# Designing a minibinder against an L,D-transpeptidase

The target is an L,D-transpeptidase from Paracoccaceae.

Target sequence: MVASGVAMLTLPYRADALTGPVSWQDHFETLENGAMLADTQARTLHVWGSDGSIHRLYPIAPPSGGRPLWRGHTQVVRKVVGPSWRPAPDLAARVPGLPGVIPPGPDNPLGSHALYLDWQGLRIHGRGENPRLRHAGEGISLANEHIAELFPLTRIGMPVKVL

Starting binder sequence: MTRAEQFIELLREQEARGINMATVSDEELDAFIDGFFAKVPPSPELIREVKAFLAENPGLSDDQRSLLLYLIVRIREKLAQ

The two are predicted to dock like this:
Amino acid sequence: MVASGVAMLTLPYRADALTGPVSWQDHFETLENGAMLADTQARTLHVWGSDGSIHRLYPIAPPSGGRPLWRGHTQVVRKVVGPSWRPAPDLAARVPGLPGVIPPGPDNPLGSHALYLDWQGLRIHGRGENPRLRHAGEGISLANEHIAELFPLTRIGMPVKVL
Amino acid sequence: MTRAEQFIELLREQEARGINMATVSDEELDAFIDGFFAKVPPSPELIREVKAFLAENPGLSDDQRSLLLYLIVRIREKLAQ
Repeated sequence: MVASGVAMLTLPYRADALTGPVSWQDHFETLENGAMLADTQARTLHVWGSDGSIHRLYPIAPPSGGRPLWRGHTQVVRKVVGPSWRPAPDLAARVPGLPGVIPPGPDNPLGSHALYLDWQGLRIHGRGENPRLRHAGEGISLANEHIAELFPLTRIGMPVKVL
Repeated sequence: MTRAEQFIELLREQEARGINMATVSDEELDAFIDGFFAKVPPSPELIREVKAFLAENPGLSDDQRSLLLYLIVRIREKLAQ
């Protein structure tokens, strides 16, 4: 998967080259609260800081399991370090012995951090180590190292566009 | 008192006890909201009230705004069940 981008200013993290330019101005009216663009086809999350001088790229995995992908504008409404996870009722019915709440840790499909969006259950989150729950997180996932780096750059109200 | 104002008043009661509901665990926050729903059932009308309250009250703290936005998420989750 190749993410598209123009030459970055002097950023500490440089994105991989992409097939076309990606400008925050094409997607957002302002960077007052920063912005994130999740390109689920390119499997890339673009992150801009509030002054536009920071533009970081992270590899992502889109929501899995054949679910319809929500697309559009949303925003960060809650941020959690070490999230707990409550399996959906249909998953709980299919996996005997699954706890009602999975605490933070390697078995938790949300991984080390979660950003909750104002669209119904959608999260930007890390990854767990339990292969039985690999696709259960229901959101856009990043490696734990990447979301740990991303997390302090985000704030409540930060706009997020999902393509 | 509107239902959105009732929720804010509950948050203020927690703040008076030194508890910021924006920073508690997911389990604690969800239990708090479920307690609110026991008295104020989720509905599309409640979503409209909370959105109107957010628009009419630009002076809300960032934490209060976050909690009201999260309340809307929880209402939508309940209505989808």

All structures and binding effects described here are computed predictions, and none has been measured.

## The binder's contact surface

Trial 1 makes E27→T + R76→Q. Binder E27, in helix 2, hydrogen-bonds to target S84, while binder R76, in helix 4, hydrogen-bonds to the backbone of target D118. The variant is predicted to bind more weakly, and the starting design remains the incumbent, the best design so far. No reliable binding arrangement emerges. Both replacements are shorter and uncharged and may not reach the old partners, but their effects cannot be separated.

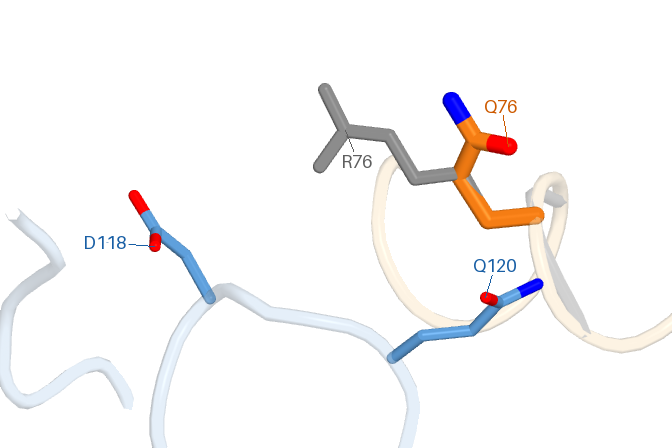
R76→Q near target D118 and Q120, overlaid on the earlier pose, with the old side chain in gray, the new one in orange and target residues in blue. Here and below, any dashes link polar atoms that lie close in one sampled model; the text follows the consensus of the predictions, so the two can differ.

Trial 2 combines V24→D + V73→I. The backbone of binder V24, in a loop, hydrogen-bonds to target R78, and binder V73, in helix 4, rests against target D118. Predicted binding is weaker, and the complex is too uncertain to read contacts from. Aspartate might unsettle the loop, or isoleucine's extra carbon might crowd the interface.

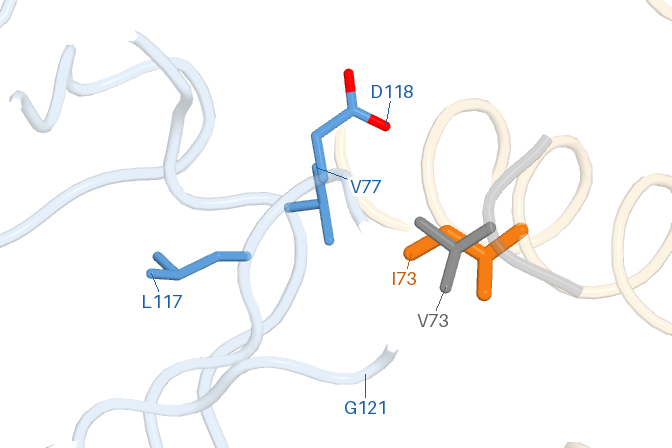
V73→I with target V77, L117, D118 and G121.

Trial 3 is L69→M, at a helix 4 residue that lies against V77 in a target strand. Predicted binding is essentially unchanged, so the incumbent stays. Methionine keeps that contact and also reaches target Q75. A flexible hydrophobic chain of similar size can apparently stand in for leucine.

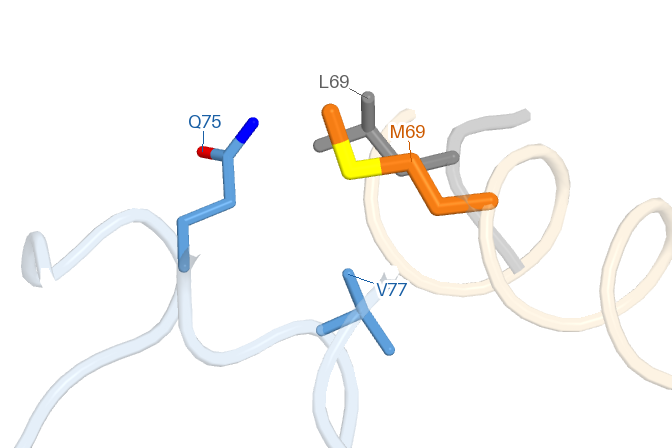
L69→M beside target Q75 and V77.

## Helix 1, the loop and the target's strands

Trial 4 makes L11→V in binder helix 1, where the leucine has no lasting contact with the target. This design is predicted to bind far more tightly and becomes the incumbent. Valine makes no steady contact either, but binder D26 now packs against target Y116, and binder R65 against target I156. The effect is presumably indirect: a smaller side chain may let the binder's helices settle differently and present a better-fitting surface.

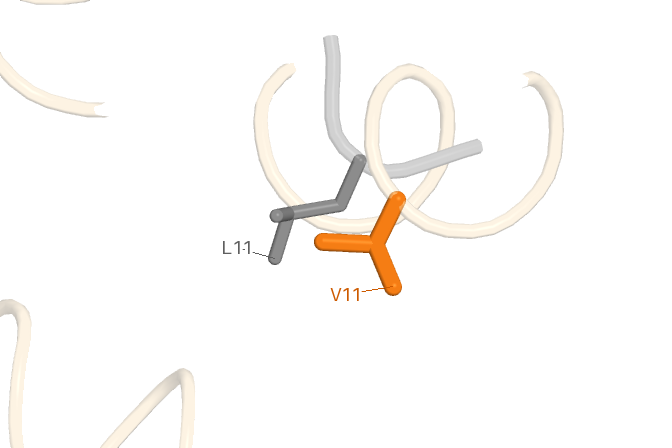
L11→V, with no target residue close enough to be drawn.

In trial 5, A22→W replaces a binder loop residue whose backbone hydrogen-bonds to target R78. The variant is predicted to bind much more weakly, and it cannot be placed on the target with confidence. Tryptophan has the same backbone carbonyl to offer, but its large indole ring probably does not fit where the loop comes so close to the target.

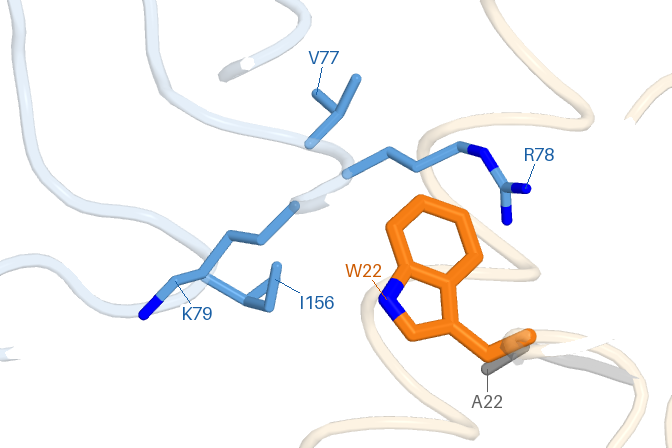
A22→W overlaid on the earlier pose, near target V77, R78, K79 and I156.

Trial 6 tests S66→M in helix 4. The binder's serine hydrogen-bonds to the backbone of target V77 and sits against target I156. Predicted binding falls sharply, leaving no trustworthy model of the complex. Methionine lacks the hydroxyl and needs more room, so it probably both crowds the site and deprives a target backbone group of its partner.

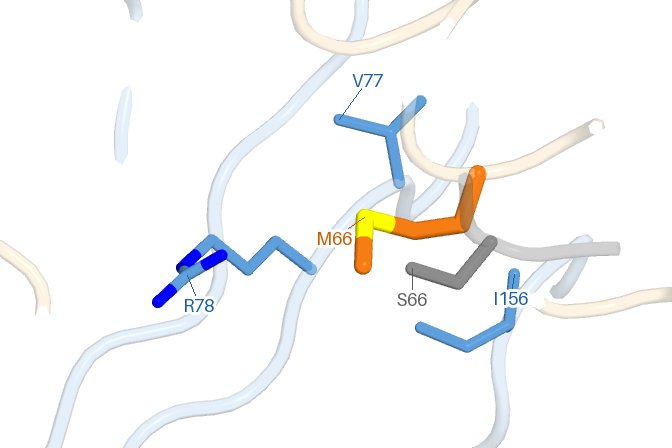
S66→M among target V77, R78 and I156.

## The edges of the interface

Trial 7 is E27→S. In the incumbent, binder E27 only grazes R86, in a target loop. The serine variant is predicted to bind far more weakly. S27 brushes target S84, and other contacts rearrange. Binder D26 gains contact with target V80 and a hydrogen bond to the backbone of target S84, while binder Y70 replaces it in packing against target Y116. Binder R65 leaves target I156, and binder L69 leaves target Q75. A negative charge near the target's R86 may help hold the binder in register even with little direct contact.

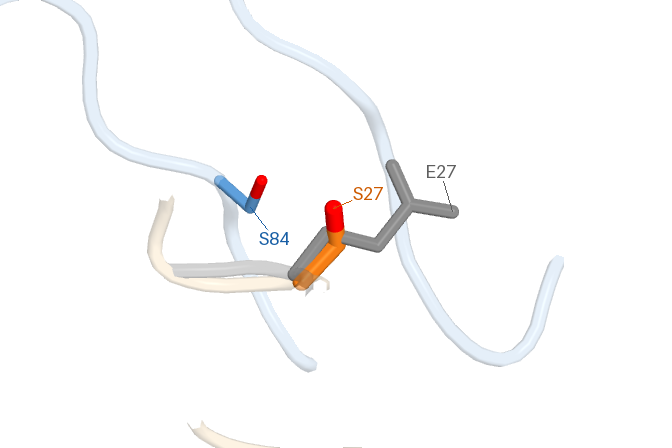
E27→S near target S84, with the old binder overlaid on the new pose.

Trial 8 pairs E27→D + D62→E. Binder E27 skims target R86, and binder D62, in helix 4, skims target I156. The pair is predicted to bind more tightly, and both mutations enter the incumbent. D27 forms a salt bridge with target R86, while E62 packs against target I156 and hydrogen-bonds to its backbone. Both positions keep their charge, so the gain likely comes from placing a carboxylate better, with a shorter side chain at one site and a longer one at the other. Neither mutation is tested alone, so the credit belongs to the pair.

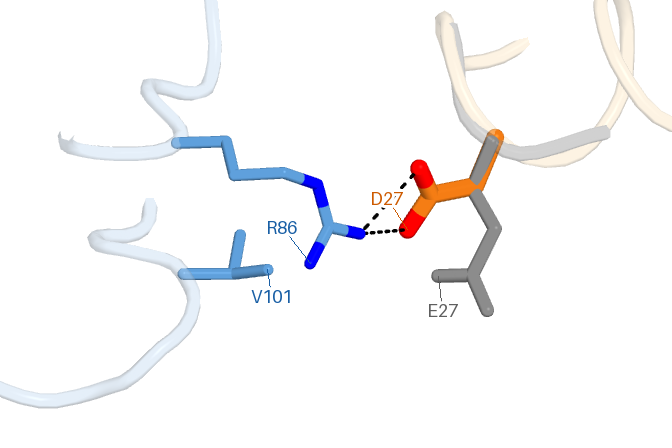
E27→D with target R86 and V101.

Trial 9 makes E77→H in binder helix 4, where the glutamate has only marginal contact with Q120 in a target loop. Tighter binding is predicted, and the histidine is carried forward. H77 packs against target Q120. Its flat ring may offer a better surface to the glutamine, and removing a negative charge in the vicinity of target D118 may also help.

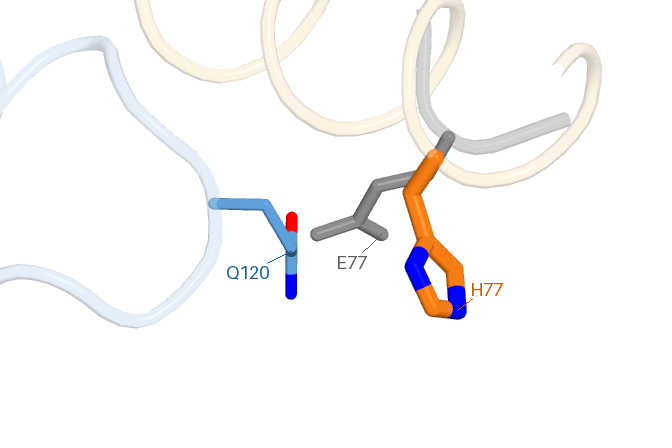
E77→H next to target Q120.

## The binder's loop and helix 4

Trial 10 joins M21→Q + R65→V. Binder M21, in the loop, lightly touches target R78, and binder R65, in helix 4, lies against target I156. The result is predicted to bind much more weakly, with no dependable pose. Valine lacks arginine's reach and is less favorable in a helix, while glutamine puts a polar group in place of a hydrophobic one. Either change could be responsible.

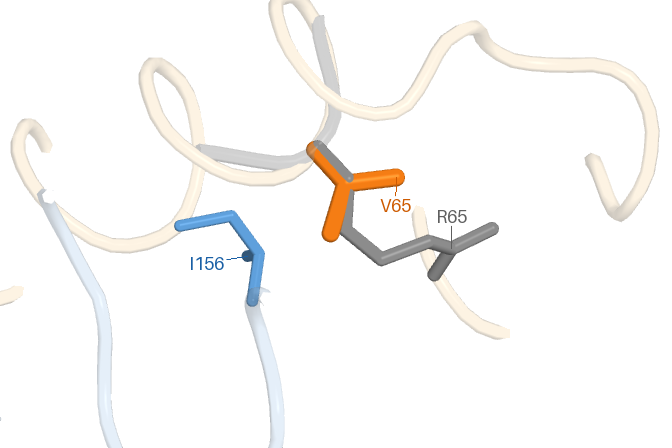
R65→V overlaid on the earlier pose, beside target I156.

Trial 11, V24→W, changes a binder loop residue whose backbone hydrogen-bonds to target R78. Predicted binding is far weaker. W24 keeps that bond, but the one from the backbone of binder A22 to the same arginine disappears. The bulky ring probably distorts the loop, which illustrates how a side chain can matter even where the contact runs through the backbone.

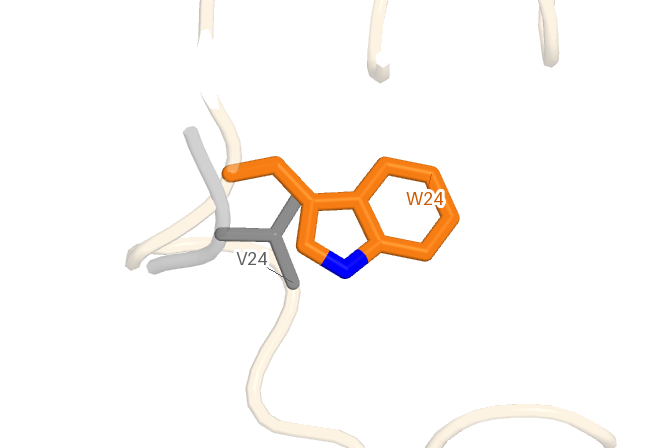
V24→W, with no target residue near enough to be shown.

Trial 12 makes V73→T, where the binder's valine packs against target D118 and Q120. The variant is predicted to bind about as tightly as the incumbent, which is retained. Threonine makes only light contact with target V77, L117, D118 and Q120. It has nearly the shape of valine, suggesting that size matters more than hydrophobicity beside these partly polar neighbors.

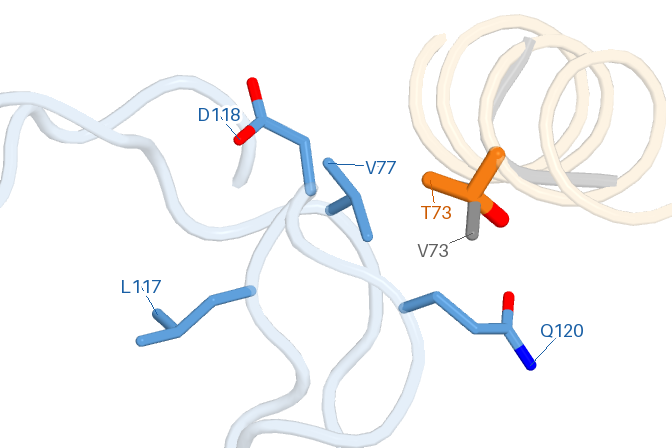
V73→T with target V77, L117, D118 and Q120.

Trial 13 combines R65→I + L69→N in helix 4. Binder R65 rests on target I156, and binder L69 on target Q75 and V77. A large loss of binding is predicted. Neither new residue stays in contact, and the binder shifts. Its T23 now packs against target V80 and forms a backbone-to-backbone hydrogen bond with target S84, and its S25 meets target W85. Meanwhile binder D26 loses its salt bridge to target R78 and hydrogen bond to target Y116, and binder D27 loses its salt bridge to target R86. Packing along helix 4 seems to support these polar contacts elsewhere, though the two mutations cannot be judged separately.

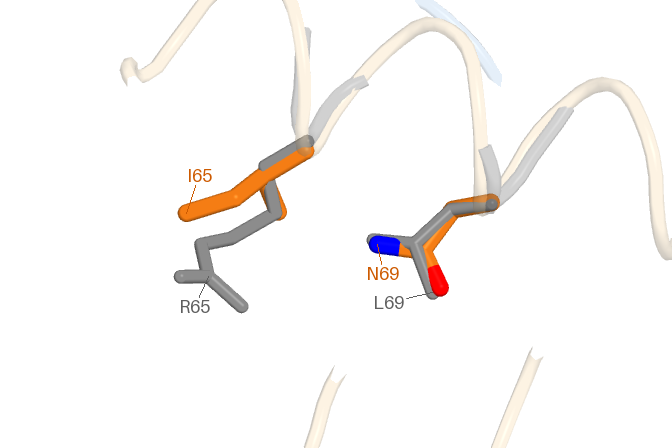
R65→I + L69→N, with the old binder overlaid on the new pose and no target residue close enough to be drawn.

Trial 14 is S25→N, at a binder loop residue that just brushes target R78. Predicted binding hardly moves, and the incumbent stands. Asparagine grazes target R78 and S84, so exchanging one small polar residue for another appears to matter little here.

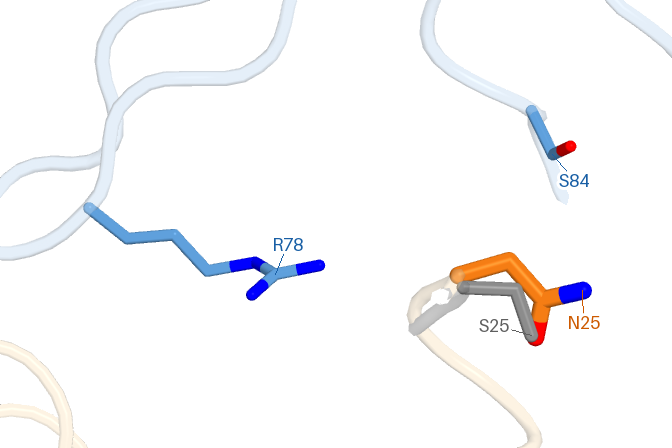
S25→N near target R78 and S84.

## Around target R78 and V77

Trial 15 makes D26→N in helix 2. The binder's aspartate forms a salt bridge with target R78, and both hydrogen-bonds to and packs against target Y116. The variant is predicted to bind far more weakly, and its placement becomes uncertain. Asparagine is almost the same size but neutral, which points to the negative charge as the feature this site needs.

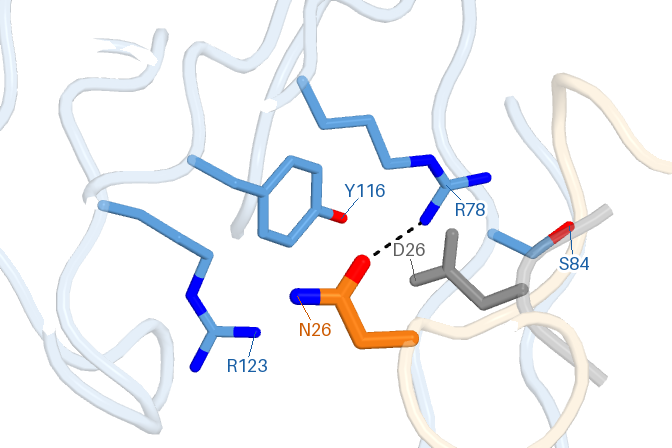
D26→N among target R78, S84, Y116 and R123.

Trial 16 tests L69→M + V73→I. Binder L69 packs against target Q75 and V77, and binder V73 against target D118 and Q120. Predicted binding drops steeply, and no convincing complex results. M69 alone was tolerated in trial 3, whereas I73 also appeared in trial 2, so crowding by isoleucine is a reasonable suspicion. However, I73 is never tested alone, and the incumbent has changed since methionine was tried.

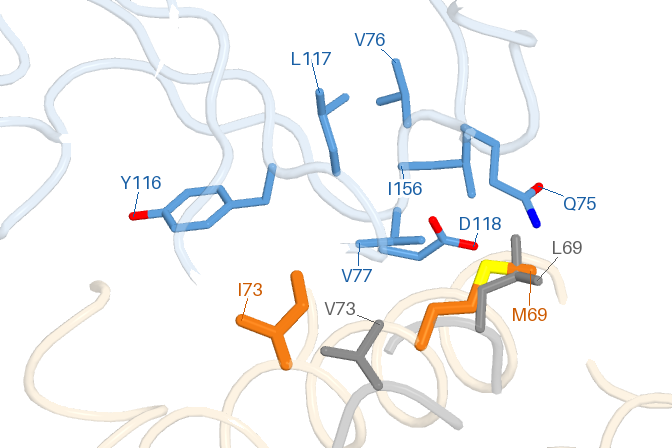
L69→M + V73→I with nearby target residues, including Q75, V77, L117 and D118.

Trial 17 pairs L69→F + R76→E. Binder L69 covers target Q75 and V77, while binder R76 now has only slight contact with target D118. This pair is predicted to bind much more weakly and yields no reliable pose. The rigid phenyl ring may be too large for the site, and the glutamate may be repelled by target D118. The trial does not distinguish these explanations.

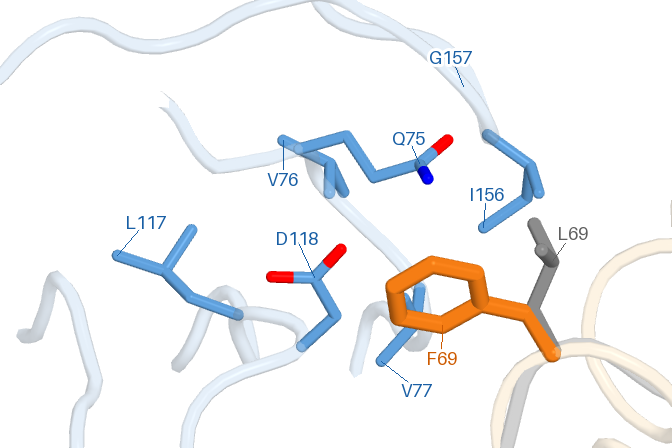
L69→F overlaid on the earlier pose, with target residues including Q75, V77, D118 and I156.

Trial 18 makes L69→I, again at the binder leucine resting on target Q75 and V77. Far weaker binding is predicted, with no well-defined position on the target. Isoleucine matches leucine in size and hydrophobicity but branches next to the backbone. Since unbranched methionine was tolerated in the starting design, that early branch probably spoils the fit or strains the helix.

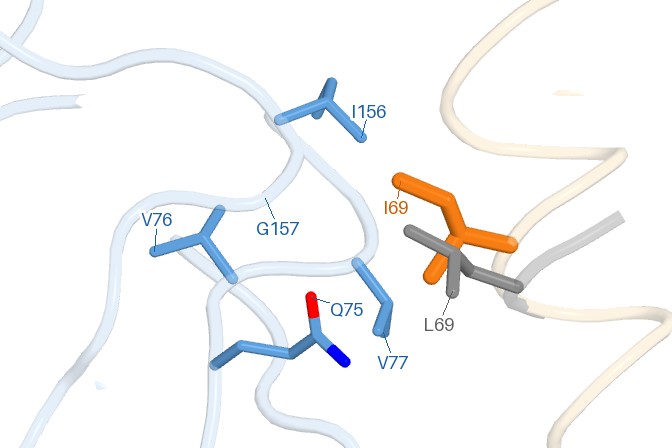
L69→I with target Q75, V76, V77, I156 and G157.

## What the target wants from a binder

The best design is the incumbent from trial 9, carrying L11→V + E27→D + D62→E + E77→H. It is predicted to bind far more tightly than the starting design, and its interface is modelled with confidence.

Final binder sequence: MTRAEQFIELVREQEARGINMATVSDDELDAFIDGFFAKVPPSPELIREVKAFLAENPGLSEDQRSLLLYLIVRIRHKLAQ

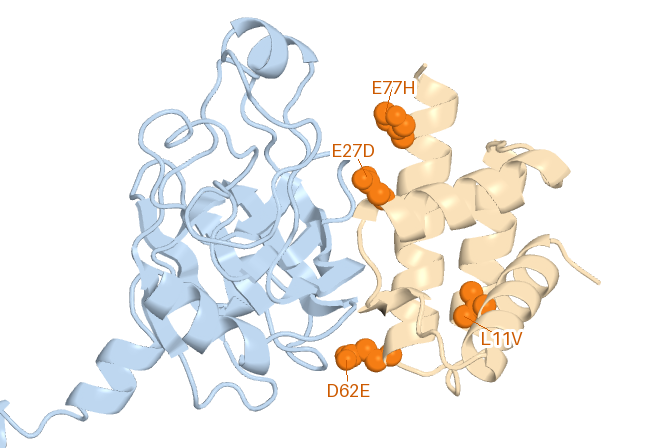
The whole final complex, with the target in pale blue, the binder in pale orange and the side chains that differ from the start as orange spheres.

The predictions favor a binder that surrounds target R78. Binder D26 supplies a negative charge and also engages target Y116, the backbones of binder A22 and V24 supply hydrogen bonds, and binder L29 and Y70 pack against the arginine. At the edges, they favor binder D27 facing target R86 together with binder E62, which contacts target R155 and I156.

Along helix 4, the models favor closely fitted side chains: a small hydroxyl at binder position 66 for the backbone of target V77, leucine or possibly methionine at 69, valine or threonine at 73, and histidine at 77 against target Q120. Binder R65 on target I156 seems worth keeping, although it was only changed alongside other residues. Away from the interface, valine at binder position 11 gives the largest predicted gain.

The predictions argue against tryptophan at binder positions 22 and 24, loss of the negative charge at 26 or 27, methionine at 66 and isoleucine at 69. With less certainty, because these were tested only in pairs, they also disfavor asparagine or phenylalanine at 69, isoleucine at 73 and replacing the arginine at 76.